Mutations in an antibody Fv modelled against a bacterial PIN domain nuclease

The site on this bacterial PIN domain nuclease mixes exposed hydrophobic side chains with lysines and glutamates. A binder must cover the former without stripping water from the latter and leaving their charges unpaired. No binding was measured, and all structures and effects described here are computational predictions.

Target: MKDKVFIDTNIFVYAFLKNKSNRIEFQKNKCARELLKNLSNNNINTISTQVCGEYYSALSKYKIPDKTIQQSLDSILEATKVQAITKNSIIKCLSLKNKYNYSYWDSLILSSALESGSSILYSEDMQNNQIINGHLTIKNPFYEILL

Starting Fv: VH: DVQLQESGPSLVKPSQTLSLTCSVTGDAVNSLQYSWIRKFPGNRLEYMGYVFFDGSTNYNPSLKSRISITRDTSKNQYYLDLNSVTTEDTATYYCANSFKGYWGQGTLVTVSA VL: DIVLTQSPATLSVTPGNSVSLSCRASQSVDEDLHWYQQKSHESPRLLIKYADMSESGIPSRFRGRGRGTRFRLSINSVETEDFGMYFCQQDNSFPYTFGGGTKLEIK

Predicted starting complex, target first:
Amino acid sequence: MKDKVFIDTNIFVYAFLKNKSNRIEFQKNKCARELLKNLSNNNINTISTQVCGEYYSALSKYKIPDKTIQQSLDSILEATKVQAITKNSIIKCLSLKNKYNYSYWDSLILSSALESGSSILYSEDMQNNQIINGHLTIKNPFYEILL
Amino acid sequence: DVQLQESGPSLVKPSQTLSLTCSVTGDAVNSLQYSWIRKFPGNRLEYMGYVFFDGSTNYNPSLKSRISITRDTSKNQYYLDLNSVTTEDTATYYCANSFKGYWGQGTLVTVSA
Amino acid sequence: DIVLTQSPATLSVTPGNSVSLSCRASQSVDEDLHWYQQKSHESPRLLIKYADMSESGIPSRFRGRGRGTRFRLSINSVETEDFGMYFCQQDNSFPYTFGGGTKLEIK
Repeated sequence: MKDKVFIDTNIFVYAFLKNKSNRIEFQKNKCARELLKNLSNNNINTISTQVCGEYYSALSKYKIPDKTIQQSLDSILEATKVQAITKNSIIKCLSLKNKYNYSYWDSLILSSALESGSSILYSEDMQNNQIINGHLTIKNPFYEILL
Repeated sequence: DVQLQESGPSLVKPSQTLSLTCSVTGDAVNSLQYSWIRKFPGNRLEYMGYVFFDGSTNYNPSLKSRISITRDTSKNQYYLDLNSVTTEDTATYYCANSFKGYWGQGTLVTVSA
Repeated sequence: DIVLTQSPATLSVTPGNSVSLSCRASQSVDEDLHWYQQKSHESPRLLIKYADMSESGIPSRFRGRGRGTRFRLSINSVETEDFGMYFCQQDNSFPYTFGGGTKLEIK
């Protein structure tokens, strides 16, 4: 077991959604699936209870049958360590929001990633290569796909 | 235009390290997945391994103790090192980003005493 | 490792006729099966990705189909420029693997 990483919601959503009619989205699907395979082989993968809820909500908006969403979420839960959101998580979240000026929900992801002891956060929505509190690096796996 | 170009020795002696460079123009070397693939005499292709956007690597188990793939994003290059070669490593070596369909021209490397 | 078995090994055809090339996987690769053409002294050229998606600039006479363990590449009305080697490749499970190839040659 080596490095601990934190995985944001959109990575799992892209890995699930296979839409051949949208070439950009399909490239993100391939990239996300490959990333998750690599991380499962080489890393301790962490998420938070927020990621679980966001994943369920996102797939529901795509009209995915509920049974299918539950099976997919079960697989994610089996493959990851889940960081619970606590009072301390929220206190730290507000401090990070003030310091880095991300949204509340993105700041809560940062808080959970820091609390989990992760060195890398994989996320589409935050700034690629930004270093948080000197030791958490944000990586956007899709940064070069838009080209 | 995207171009991939392999460079390195065409002849390597057994037990030495084969070292190749891929120079990439028109695309970032940390875009998705850049790989090394080789074609043996007799038309057999082997996927050797890759470096992913985040610098992580994955190597074919048949080569795992002998292969190293590295990159230099400032030069937009990535590299193959294959240790302890034998005549069975004689092949045409390609750099590629197969997700995007980019391939180099290939370079023949002969391993011979 | 996932073994891809291509058949036939050699396919002789008169230009204008249609052919179909087979690729079988030793276990499911879902739709993660790609077709390459390679002519003498050239790099592989991607024709079809993900079983049935034609690459940009590939003539419509090339069609792919399949899912799971059984895949085919069809070439309708073969032209003289189509002769060469054809390989299938999977990227569903690492190590990624190639088939042994089908040589398409003039009859």

Residues are numbered sequentially along each chain. The starting Fv is the first lead, and each candidate is built on and compared with the current lead.

The first candidate is heavy-chain F52L, at a CDR-H2 ring that rests against target C31, E34 and L35. For this mutation, predicted binding is lower, and the lead stands. The complex cannot be placed reliably, so any explanation is tentative: leucine may lack the broad face needed here.

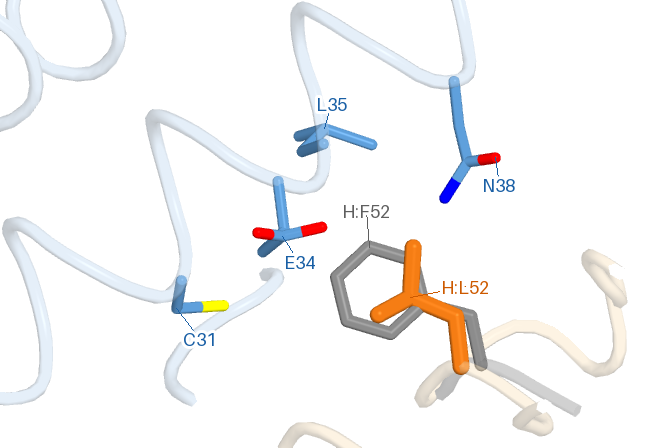
Heavy-chain F52L near target C31, E34, L35 and N38, with the old side chain gray, the new one orange and target residues blue. Dashes in these pictures mark polar contacts in a single prediction; a bond that most other predictions lack is treated as absent in the text.

Heavy-chain L32I alters a CDR-H1 leucine touching target C31 and I145. The consequence is strengthened binding in the model, and it becomes the current lead. Isoleucine keeps both contacts and adds target Q27, perhaps because branching nearer the backbone fits better. A close approach between two positive residues, light-chain K49 and target R23, also disappears.

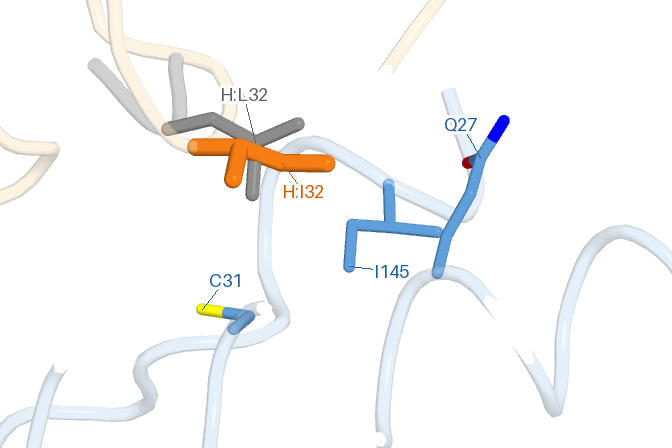
Heavy-chain L32I with target Q27, C31 and I145.

Light-chain M53W replaces a CDR-L2 methionine lying against target K20 and F26. The prediction reads as a probable gain in affinity, and the mutation is kept. Tryptophan retains both neighbours and reaches target R23. Its large ring plausibly suits a patch of aromatic and long, basic side chains.

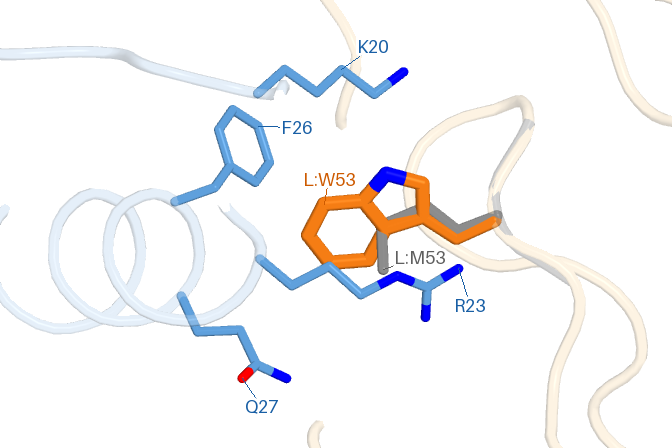
Light-chain M53W with target K20, R23, F26 and Q27, the old binder overlaid on the new pose.

Heavy-chain F52D comes with light-chain D32T and S54D. The original residues respectively contact target E34 and L35, pair with target K30, and graze target R23. For this trio, predicted binding is much lower, and the lead is unchanged. No dependable pose emerges. Placing a carboxylate beside target E34 and removing a salt bridge could each be costly, but their effects cannot be separated.

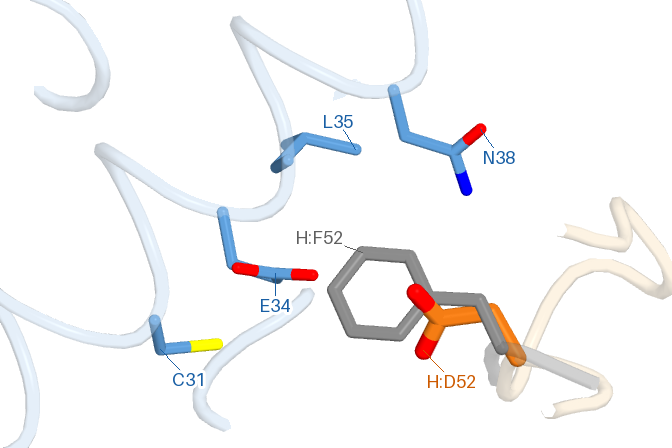
Heavy-chain F52D with target C31, E34, L35 and N38, the variant overlaid on the earlier pose.

Heavy-chain F99G and light-chain D91Y alter two partners of target K30, the first a packing contact and the second a salt bridge and backbone hydrogen bond. The modelled consequence is strengthened binding, and both are carried forward. The glycine makes no lasting contact and the tyrosine only brushes target E34, while heavy-chain D27 and S31 pick up target Y143. Contacts at the mutated positions do not explain the gain.

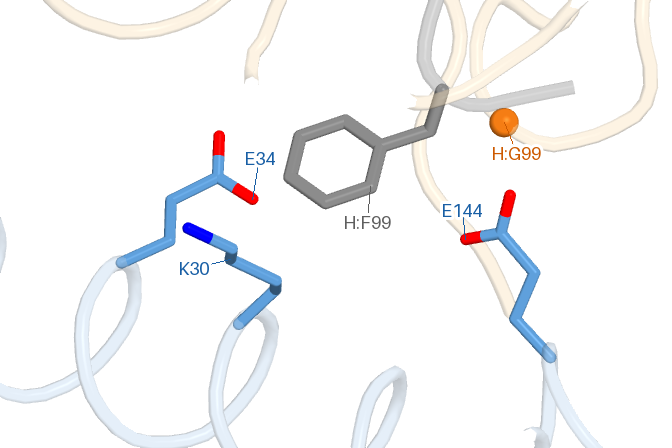
Heavy-chain F99G with target K30, E34 and E144.

The next candidate combines heavy-chain Y50K and G99Y with light-chain Y91W. Heavy-chain Y50 skims target E34 and N38, the glycine has no stable partner, and light-chain Y91 skims target E34. The model indicates a probable gain in affinity, making this the current lead. In a shifted pose, heavy-chain K50 forms a salt bridge with target E34. Heavy-chain Y99 hydrogen-bonds to that glutamate and meets target C31 and E144, while the tryptophan has no consistent contact. Better pairing of the glutamate is a plausible reason, though no mutation is tested alone.

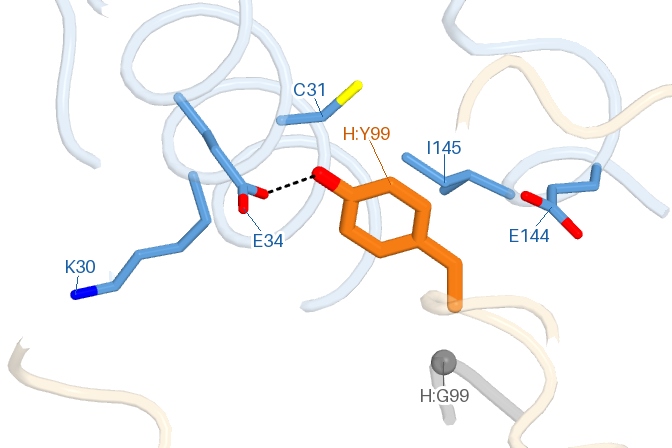
Heavy-chain G99Y with target K30, C31, E34, E144 and I145.

Heavy-chain Q33L removes an amide that hydrogen-bonds to target E34. For this mutation, predicted binding is about steady, and the lead is retained. Leucine scarcely reaches the glutamate, but light-chain W91 gains a hydrogen bond to it, which may compensate.

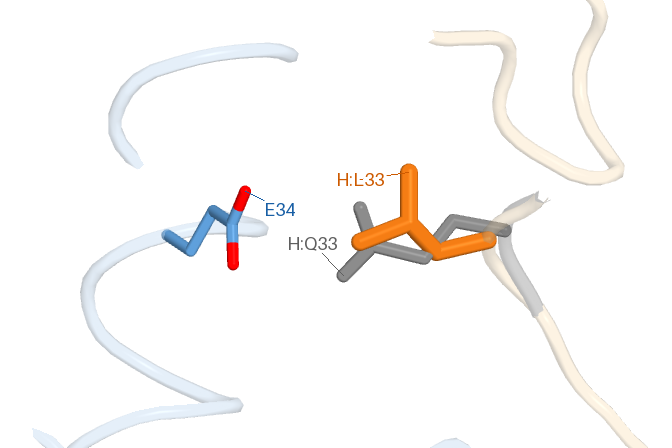
Heavy-chain Q33L with target E34.

Heavy-chain F53Y is paired with light-chain W53Q. The phenylalanine sits on target I120, T137 and K139, and the tryptophan on target R23, F26 and Q27. The computed consequence is greatly weakened binding, so neither is adopted. The pose is too uncertain to assign contacts. Glutamine gives up a broad ring, and the added hydroxyl may be hard to accommodate; either could be responsible.

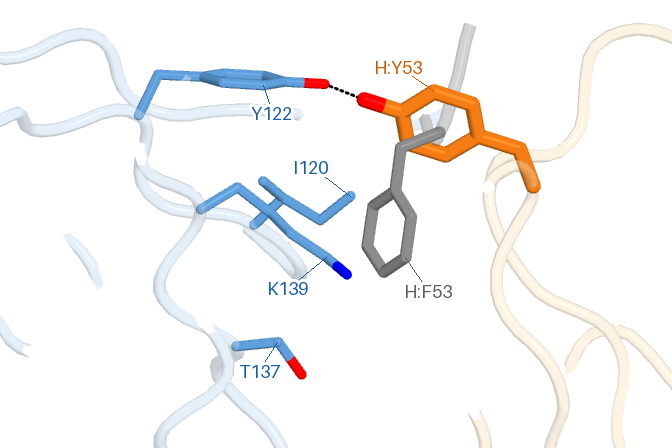
Heavy-chain F53Y with target I120, Y122, T137 and K139.

Heavy-chain F52L returns in the current lead, where the ring now contacts target L35 and N38. The prediction points to a probable loss in affinity, and phenylalanine stays. Leucine makes only marginal contact with target N38, the pose moves, and heavy-chain I32 leaves target L35 and P141. The ring may therefore help seat neighbouring residues as well.

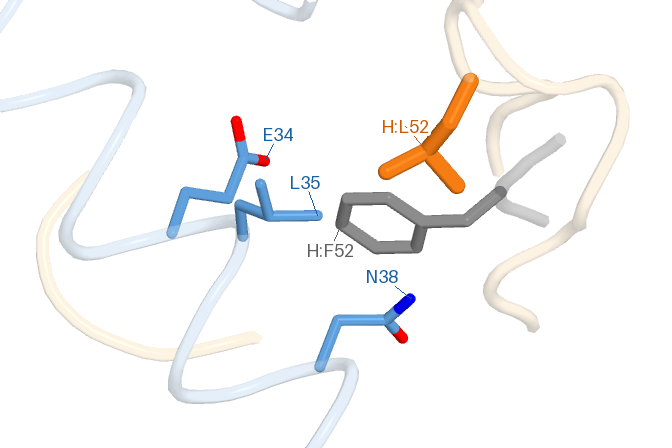
Heavy-chain F52L with target E34, L35 and N38.

Heavy-chain F52Y with light-chain W53Q changes the ring on target L35 and N38 and the ring on target R23, F26 and Q27. For this pair, predicted binding is far lower, and both are discarded. There is no reliable pose. Both candidates containing light-chain W53Q fare badly, which casts suspicion on losing the tryptophan but leaves the effect of either tyrosine unresolved.

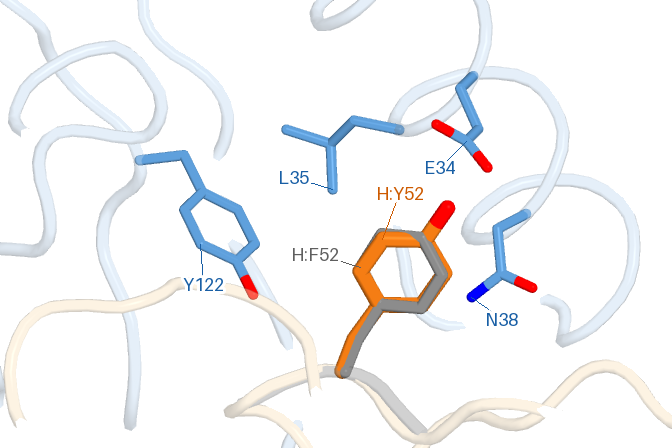
Heavy-chain F52Y with target E34, L35, N38 and Y122, the variant overlaid on the earlier pose.

Heavy-chain D54S and N58G both shorten CDR-H2 residues. The aspartate hydrogen-bonds to target Y122, shares a backbone-to-backbone bond with target D3, and lies against target V5 and I44; the asparagine just reaches target N38. The predicted consequence is sharply weakened binding, and the lead holds. Serine merely grazes target I120 and Y122, and glycine has no persistent contact. Losing the well-connected aspartate seems the likelier cause, though the pair cannot establish that.

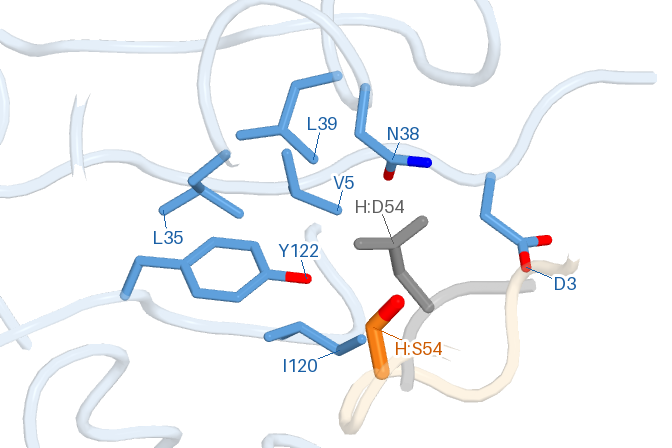
Heavy-chain D54S with target D3, V5, L35, N38, L39, I120 and Y122.

Heavy-chain G55R and S56G alter a glycine glancing off target K2 and a serine that hydrogen-bonds to target N38 and touches N42. The model suggests a probable gain in affinity, and the pair enters the current lead. The arginine is only loosely near target M1, K2 and D3, and the new glycine near target N38 and N42. However, heavy-chain D54 now hydrogen-bonds to target N38, and heavy-chain I32 and F52 gain packing. The benefit may come indirectly from how the loop settles.

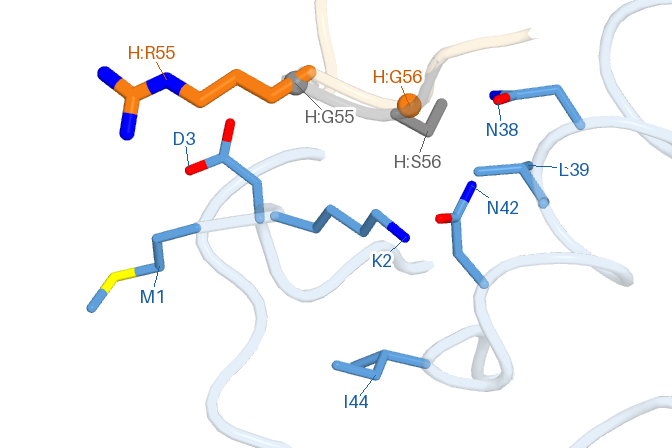
Heavy-chain S56G and G55R with target M1, K2, D3, N38, L39, N42 and I44.

Heavy-chain D27W and Y99N replace residues resting on target L147 and E144, respectively. For this pair, predicted binding is essentially steady, and the lead is kept. Both contacts survive, and the asparagine adds a hydrogen bond to target E144. Tryptophan finds no additional partner, suggesting that its bulk goes unused.

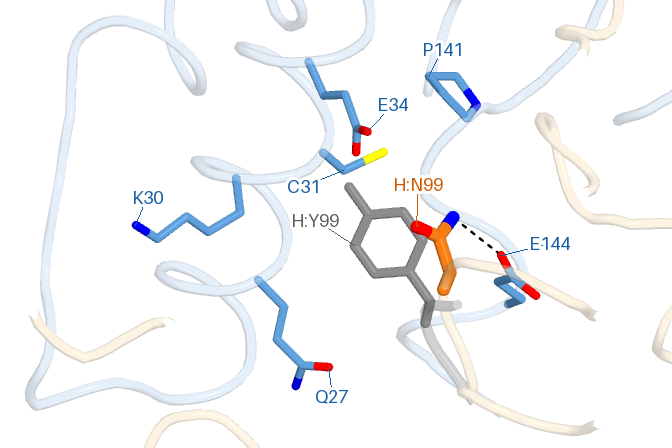
Heavy-chain Y99N with target Q27, K30, C31, E34, P141 and E144.

Heavy-chain Y99N alone again removes the ring lying on target E144. The computed consequence is preserved binding, with no change of lead. Asparagine only brushes target E34 and E144, so a ring here appears dispensable.

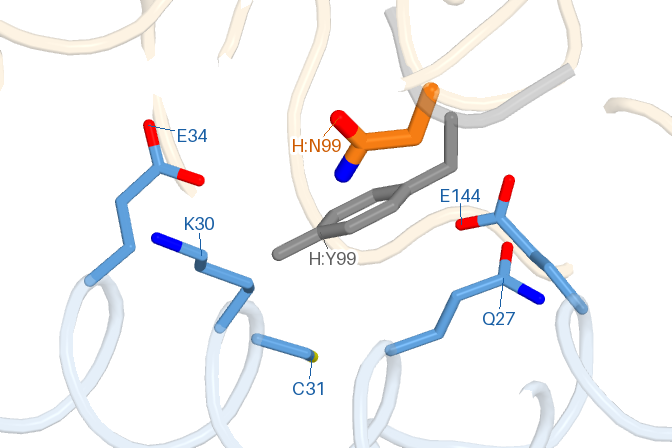
Heavy-chain Y99N with target Q27, K30, C31, E34 and E144.

Heavy-chain D54L replaces the aspartate that now hydrogen-bonds to target N38 and Y122 and packs against L39. The prediction reads as a probable large loss in affinity, and aspartate is retained. Leucine contacts only target I120. It is similar in size but its side chain accepts no hydrogen bonds, while serine, tried earlier, is polar but shorter. Together they suggest that this position needs both polarity and reach.

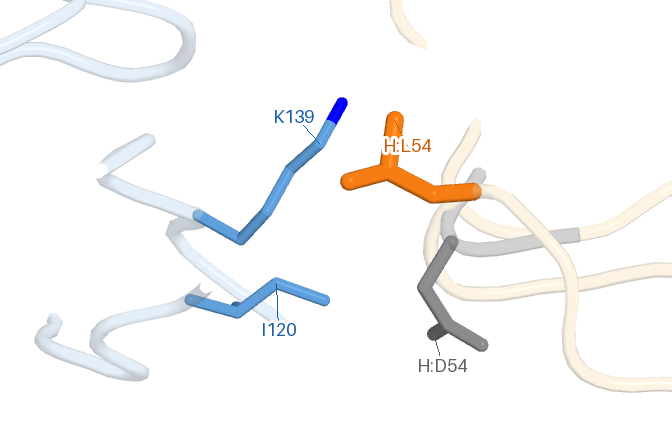
Heavy-chain D54L with target I120 and K139, the old binder overlaid on the new pose.

The best design overall is the lead established by heavy-chain G55R and S56G. It also carries heavy-chain L32I, Y50K and F99Y and light-chain M53W and D91W. It is predicted to bind far better than the starting Fv, with a confidently modelled interface.

Final Fv: VH: DVQLQESGPSLVKPSQTLSLTCSVTGDAVNSIQYSWIRKFPGNRLEYMGKVFFDRGTNYNPSLKSRISITRDTSKNQYYLDLNSVTTEDTATYYCANSYKGYWGQGTLVTVSA VL: DIVLTQSPATLSVTPGNSVSLSCRASQSVDEDLHWYQQKSHESPRLLIKYADWSESGIPSRFRGRGRGTRFRLSINSVETEDFGMYFCQQWNSFPYTFGGGTKLEIK

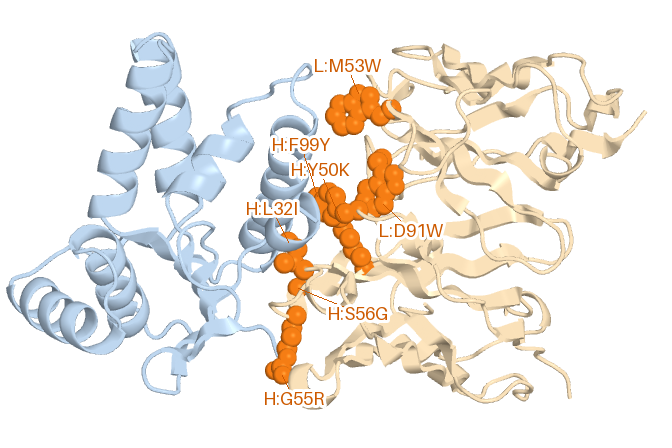
The final complex, with the target pale blue, the binder pale orange and side chains that differ from the start as orange spheres.

The predictions favor a heavy chain with isoleucine at 32 against target L35, K139 and P141, phenylalanine at 52 over target L35 and N38, and aspartate at 54 bonding to target N38 and Y122. Less firmly, they support heavy-chain F53 on target I120 and a lysine at heavy-chain 50 opposite target E34. In the light chain, they favor tryptophan at 53 across target R23, F26 and Q27, while acidic E31 and D32 pair with target lysines. Heavy-chain 27, 33 and 99 appear more tolerant. The changes to avoid are shrinking the ring at heavy-chain 52, making heavy-chain 54 hydrophobic and, on evidence from combined mutations only, shortening that aspartate or replacing light-chain W53 with glutamine.